Researcher: How can a small helical binder cover exposed aromatic and aliphatic side chains while satisfying the polar groups among them? That is the problem at this site on a carboxymuconolactone decarboxylase family protein from Pseudomonadota.

The target sequence: MARTTALKPEQVPADSKPTLDAFTKNIGFTPNMMAAFAQSPIAFNAWATLLGSLSKTLDVKTRDSIGLAVSEVNGCNYCLTVHSFTAEHMAKLPADEIILARKGHANDPKRDAAVQFARKVT

The starting minibinder, 63 residues long: QSIMERAREKIREVREKHGDDPRAYLKLAMRFFDMAQEARLEGRDRDSDRYFDAGYMALEAAN

The predicted pose of the binder on its target:
């Protein structure tokens, strides 16, 4: 049965723990929404694998643009807030490009193609 | 002490310890967003709104 409430780390399925522990170590605590996501180990681990693969193959501006587009489609305001912040302060994406990414577009043709593809498969 | 006063104190602590490092402000904001979610689940909607405000204030402090 799906759970709708965030769980403590010890209540997380065993198959999700290595992935969740890696995120917790990097962040410094376990966000409630992450622990809730981890209740679905197959989906959680697939998402984490995709994220790790994208970080190895795409530049940071493209990764954050994809994050914005996907978060918009999913309606995840938390994700939008985080990706908007990292896009602005870490990737140094201009404000107009952040708006485009949320709409599934980018000015750079390569980034635009990647963002449109990610949006369509979400 | 109000939620916003505690948030301002935590932001000052982050700036003193971590300077302008945007990761520190993001981590602080994520903690406040967790507190907002917990307050919402417990039916404390006003506290939840204040914790959301605190999270956004922490993000703005990175500028």
């Amino acid at each position: 049965m799906a759970r709708t409430t965030a769980l403590k780390p010890e209540q997380v399925p065993a198959d999700s723990k290595p992935t969740l522990d890696a995120f917790t170590k990097n962040i410094g605590f376990t966000p409630n929404m992450m622990a809730a996501f981890a209740q679905s180990p197959i989906a959680f681990n697939a998402w984490a694998t995709l994220l790790g693969s994208l970080s190895k193959t795409l530049d940071v501006k493209t990764r954050d643009s994809i994050g914005l587009a996907v978060s918009e489609v999913n309606g995840c305001n938390y994700c939008l807030t985080v990706h908007s912040f990292t896009a602005e302060h870490m990737a140094k994406l201009p404000a107009d490009e952040i708006i485009l990414a949320r709409k599934g577009h980018a000015n750079d043709p390569k980034r635009d193609a990647a963002v449109q593809f990610a949006r369509k498969v979400t | 002490q109000s939620i916003m006063e505690r948030a301002r104190e935590k932001i000052r602590e982050v700036r003193e310890k971590h300077g302008d490092d945007p990761r520190a402000y993001l981590k602080l904001a994520m903690r406040f967003f967790d507190m907002a979610q917990e307050a919402r689940l417990e039916g404390r909607d006003r506290d939840s709104d204040r914790y959301f405000d605190a999270g956004y204030m922490a993000l703005e402090a990175a500028n």

Modeller: The site mixes greasy side chains, including Phe29, Tyr78, Phe85 and Met90, with polar ones such as Asn32 and His89. Burying the first kind is generally favorable, while the second needs hydrogen bonds to replace lost water. All structures and outcomes here are computed predictions, and real binding may differ.

Researcher: What does tyrosine in place of Ala62 do, in the binder's third helix?

Modeller: Predicted binding is essentially unchanged. Neither version has a reliable placement on the target, so the ring has no contacts to interpret. The starting design remains the parent, the best so far, on which the next edit is made.

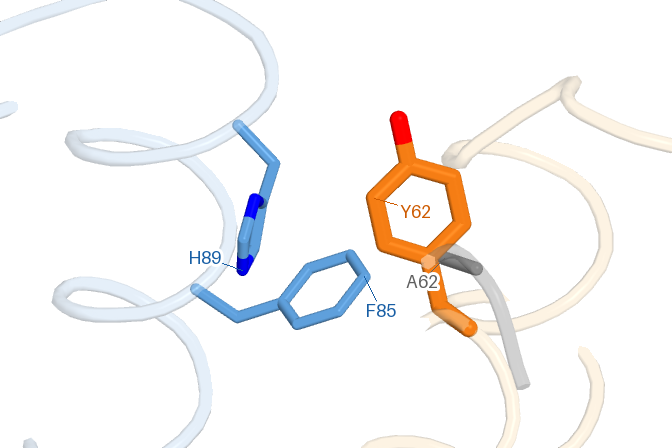
Tyrosine in place of Ala62 is shown with target Phe85 and His89, with the old side chain gray, the new one orange and target residues blue. Only one of the repeated predictions is pictured each time, with dashes for its possible hydrogen bonds; the description keeps to bonds found in a majority of the models.

Researcher: And threonine in place of Pro22 with leucine in place of Asp34, both in the second helix?

Modeller: That design underperforms in silico. It gives up a rigid ring and a charge, but with its docking uncertain, contacts cannot explain the decline.

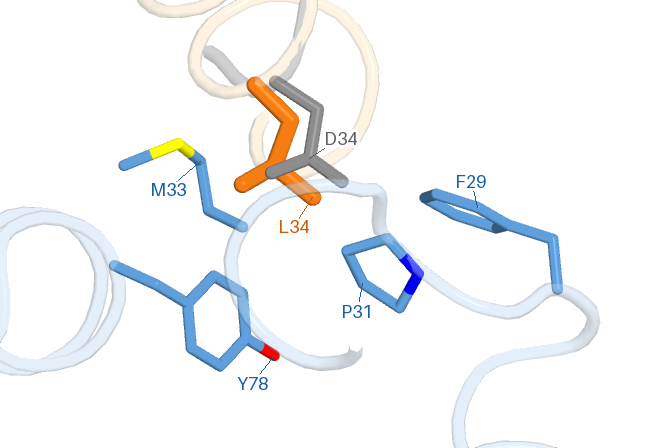
Leucine in place of Asp34 appears with target Phe29, Pro31, Met33 and Tyr78, with the old binder laid onto the new pose.

Researcher: What about alanine in place of Pro22, alone?

Modeller: It is a poorer predicted binder, again without a dependable pose. Proline often suits the beginning of a helix, so the loss may concern the binder's own shape.

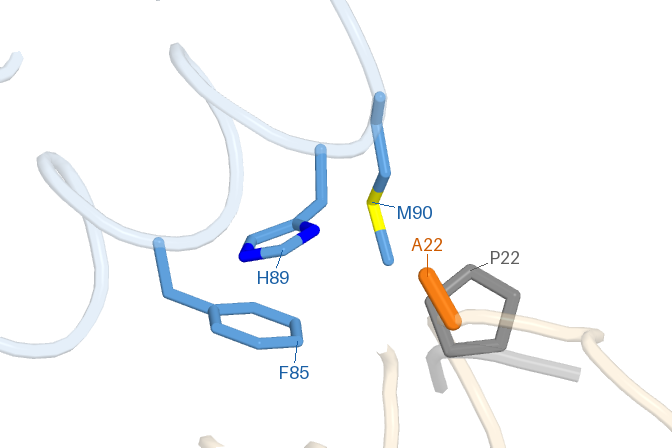
Alanine in place of Pro22 is shown with target Phe85, His89 and Met90.

Researcher: A turn further along, isoleucine in place of Leu26?

Modeller: This is predicted to weaken binding. No trustworthy contacts explain it, though isoleucine branches nearer the backbone and generally suits helices less well.

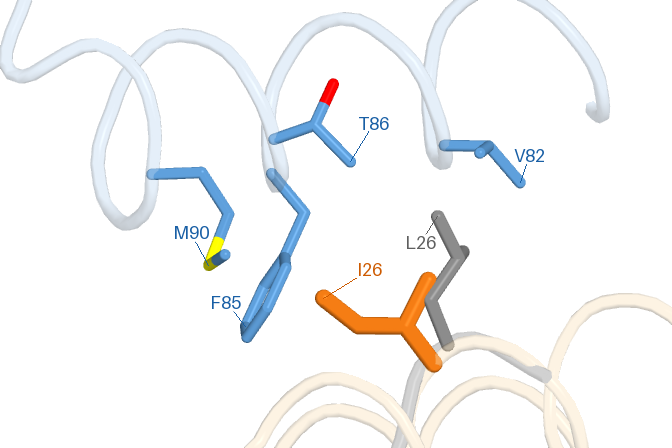
Isoleucine in place of Leu26 appears with target Val82, Phe85, Thr86 and Met90.

Researcher: In the same helix, glycine in place of Ala29 with threonine in place of Glu38?

Modeller: The design is expected to be a stronger binder and becomes the parent. It now has a defined pose, in which Thr38 hydrogen bonds to target Asn32 and Gly29 makes no consistent contact. A short hydroxyl side chain may suit that amide better than a long charged one, and glycine may free some room, but their contributions cannot be separated.

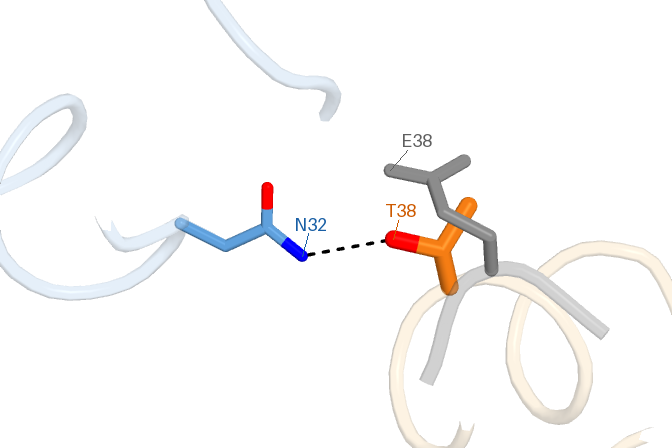
Threonine in place of Glu38 is shown with target Asn32.

Researcher: How about serine in place of Leu26 with lysine in place of Arg31?

Modeller: It underperforms badly in silico, losing the defined pose. In the parent, Leu26 rests against target Phe85 and Met90, while Arg31 lies on target Phe29 and hydrogen bonds to the backbone of target Gly28. Serine offers little nonpolar surface and lysine lacks arginine's flat guanidinium group, so either could be responsible.

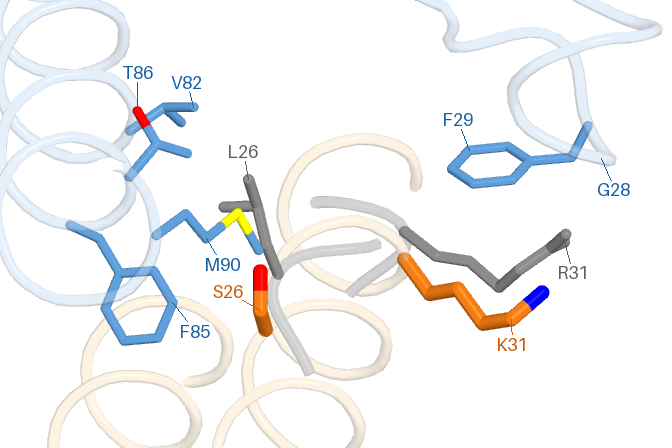
Serine in place of Leu26 and lysine in place of Arg31 appear with target Gly28, Phe29, Phe85 and Met90.

Researcher: Methionine in place of Lys27, together with glutamate in place of Asp34?

Modeller: A much weaker binder is expected, with no reliable placement. The parent's Lys27 touches target Ile27 and bonds to the backbone of target Asn26. Its Asp34 fits against target Phe29, Pro31 and Asn32, hydrogen bonding to that asparagine's backbone and side chain. Glutamate may overreach those partners, and methionine cannot supply lysine's hydrogen bond.

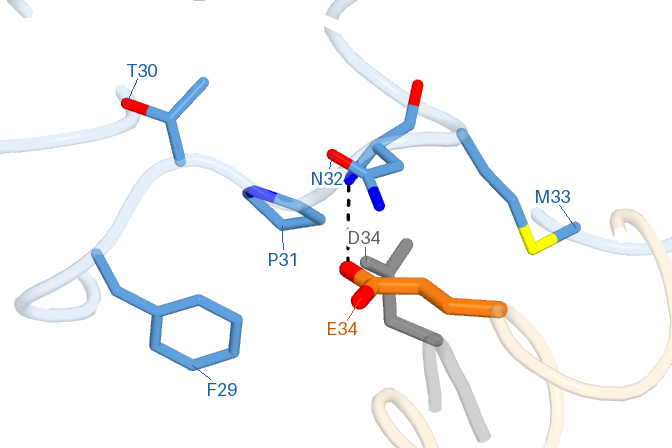
Glutamate in place of Asp34 is shown with target Phe29 through Met33.

Researcher: What of glutamate in place of Leu41, late in the second helix, with arginine in place of the terminal Asn63?

Modeller: The pair is predicted to weaken binding greatly, and docking becomes uncertain. In the parent, Leu41 leans on target Arg3 and Asn63 hydrogen bonds to target His89. An acid near arginine might seem attractive, but any attraction apparently fails to offset what the two edits give up.

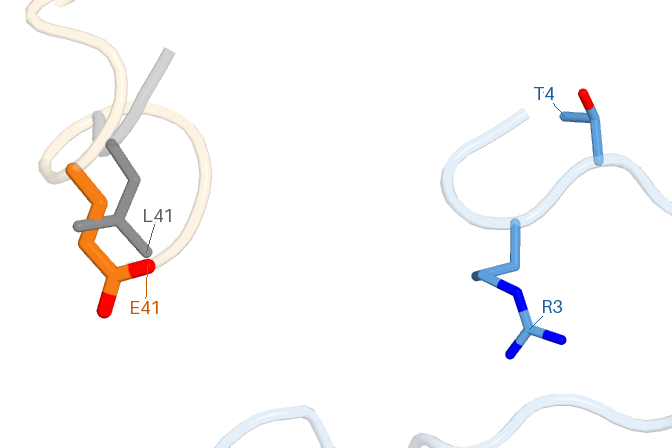
Glutamate in place of Leu41 appears with target Arg3 and Thr4.

Researcher: In the third helix, tyrosine in place of Leu59?

Modeller: That is a far poorer predicted binder. The parent's leucine sits against target Phe85, whereas the edited design has no settled pose. Tyrosine's larger, rigid ring probably fits that space badly.

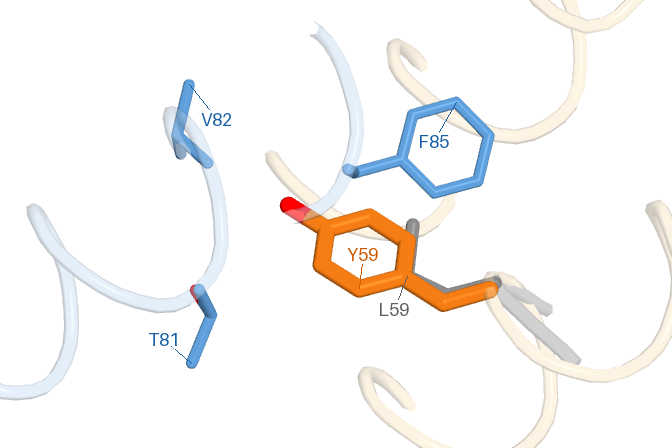
Tyrosine in place of Leu59 is shown with target Thr81, Val82 and Phe85.

Researcher: And alanine in place of Leu59, with isoleucine in place of Phe33 in the second helix?

Modeller: This design underperforms by a wide margin in silico and cannot be placed with confidence. The parent's Phe33 contacts target Tyr78 and Thr81. Isoleucine reshapes that surface, while alanine may be too short to cover target Phe85 as leucine does. Neither edit can be blamed alone.

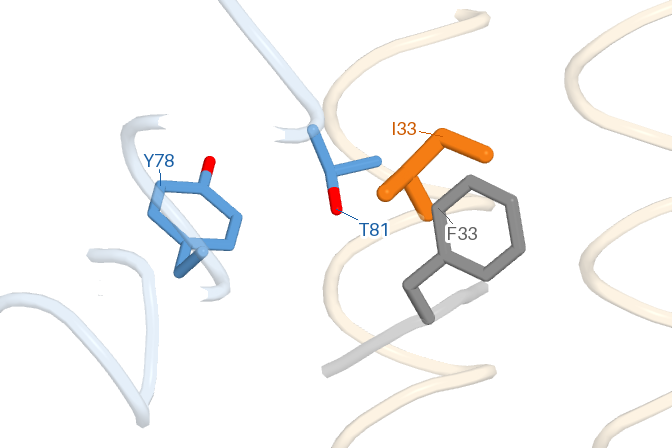
Isoleucine in place of Phe33 appears with target Tyr78 and Thr81.

Researcher: What happens with histidine in place of Leu26?

Modeller: Binding is predicted to weaken sharply, and the pose becomes unreliable. This edit isolates position 26, suggesting that a flat, polar ring is a poor substitute for leucine against target Phe85 and Met90.

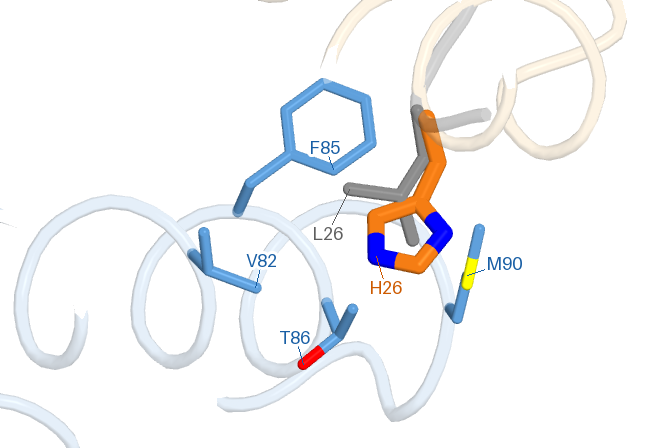
Histidine in place of Leu26 is shown with target Val82, Phe85, Thr86 and Met90.

Researcher: One turn on, lysine in place of Met30?

Modeller: It is expected to be a much weaker binder, with no clear docking position. Methionine lies against target Phe29 in the parent. Lysine is similarly long and flexible, so the likely cost is bringing a charge into nonpolar surroundings.

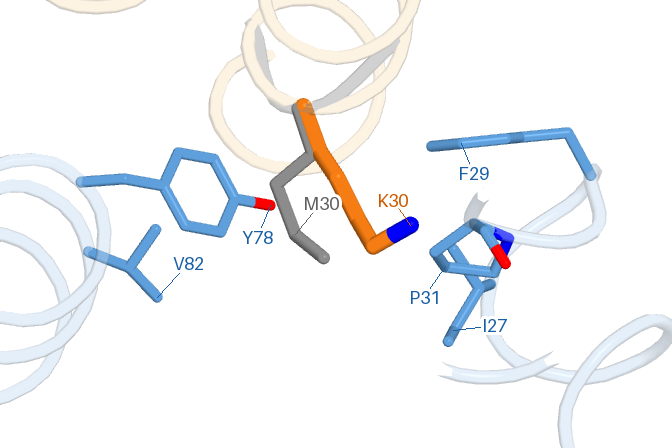
Lysine in place of Met30, laid onto the parent's pose, appears with target Ile27, Phe29, Pro31, Tyr78 and Val82.

Researcher: What about proline in place of Phe33?

Modeller: It far outperforms the parent in silico and is carried forward. Phenylalanine touches target Tyr78 and Thr81, and proline keeps only Tyr78, but contacts appear elsewhere. Binder Leu26 reaches target Thr86, and the backbones of binder Gly29 and Asp34 hydrogen bond to target Tyr78 and Asn32, respectively. Binder Lys27 loses its bond to target Asn26.

Proline usually disrupts helices because it lacks an amide hydrogen. Here that may free the carbonyl of Gly29, a turn earlier, for the tyrosine's hydroxyl, while the smaller ring may let the helix settle closer.

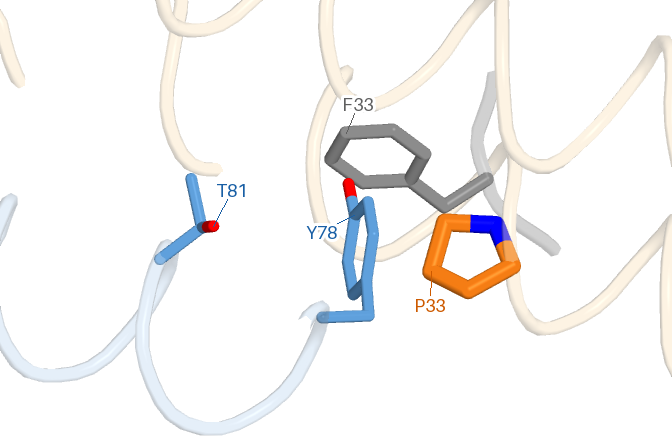
Proline in place of Phe33 is shown with target Tyr78 and Thr81.

Researcher: Asparagine in place of Asp34, with isoleucine in place of Phe52 in the third helix?

Modeller: This is a better predicted binder and becomes the parent. Asn34 keeps aspartate's contacts with target Phe29, Pro31 and Asn32, hydrogen bonds included. Ile52 only grazes target Tyr78, which phenylalanine rests against. A neutral amide may be cheaper to bury, or the tyrosine may benefit from more room, but the contacts do not decide between these.

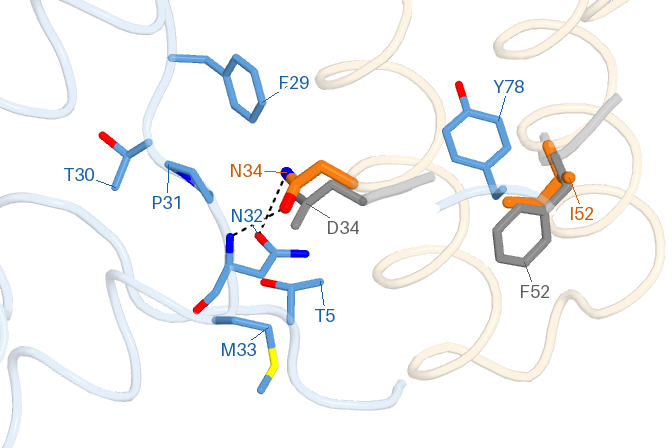
Asparagine in place of Asp34 and isoleucine in place of Phe52 appear with target Phe29, Pro31, Asn32 and Tyr78.

Researcher: How does leucine in place of Pro22 fare with isoleucine in place of Arg23?

Modeller: Together they are predicted to weaken binding greatly. Position 22 still meets target Phe85 and His89, and position 23 still meets target Met90. Binder Lys27 regains its bond to target Asn26, while binder Leu59 loses contact with target Val82. These shifts hardly explain so large a drop, though the start of the helix may again be missing its proline.

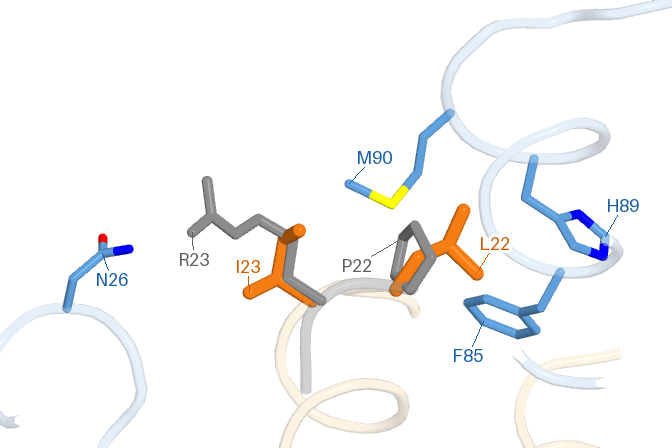
Leucine in place of Pro22 and isoleucine in place of Arg23 are shown with target Asn26, Phe85, His89 and Met90.

Researcher: And asparagine in place of Tyr56, in the third helix?

Modeller: The design is a much poorer predicted binder. Tyr56 covers target Tyr78 and Thr81 and hydrogen bonds to the backbone of Tyr78, whereas asparagine scarcely reaches either residue. The bond between binder Gly55's backbone and target Tyr78 also disappears. Tyrosine's ring and long reach both seem to matter.

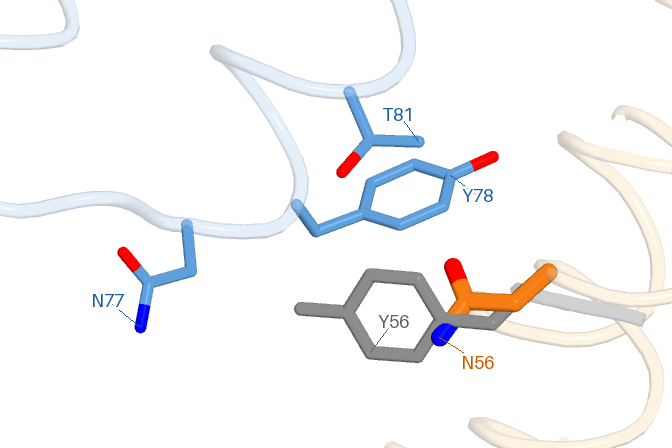
Asparagine in place of Tyr56 appears with target Asn77, Tyr78 and Thr81.

Researcher: Which design is best overall?

Modeller: The one carrying Gly29, Pro33, Asn34, Thr38 and Ile52. It is expected to be a far stronger binder than the start, and its interface is predicted with confidence.

Its sequence: QSIMERAREKIREVREKHGDDPRAYLKLGMRFPNMAQTARLEGRDRDSDRYIDAGYMALEAAN

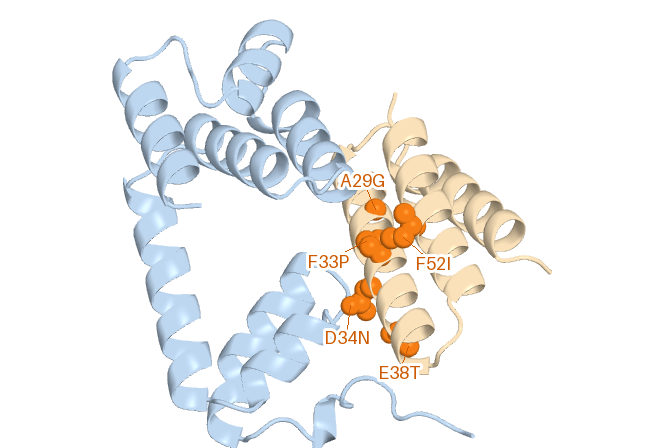
The whole final complex shows the target in pale blue and the binder in pale orange, with side chains that differ from the start as orange spheres.

Researcher: So what does this target want from a binder?

Modeller: The predictions favor well-fitted nonpolar side chains along the second and third helices: Leu26 against target Phe85, Thr86 and Met90, Met30 against target Phe29, and Leu59 against target Val82 and Phe85. Around target Tyr78, they favor the binder's compact Pro33 and long aromatic Tyr56, with the backbones of Gly29 and Gly55 as hydrogen bond partners.

Target Asn32 appears best served by neutral polar residues, here Asn34, Gln37 and Thr38, though the evidence comes from paired edits. Binder Arg31 and Asn63 add hydrogen bonds to target Gly28 and His89, respectively.

The predictions argue against replacing the binder's Pro22, putting polar or beta-branched residues at 26, adding a positive charge at 30, shortening 56 or placing a bulky ring at 59.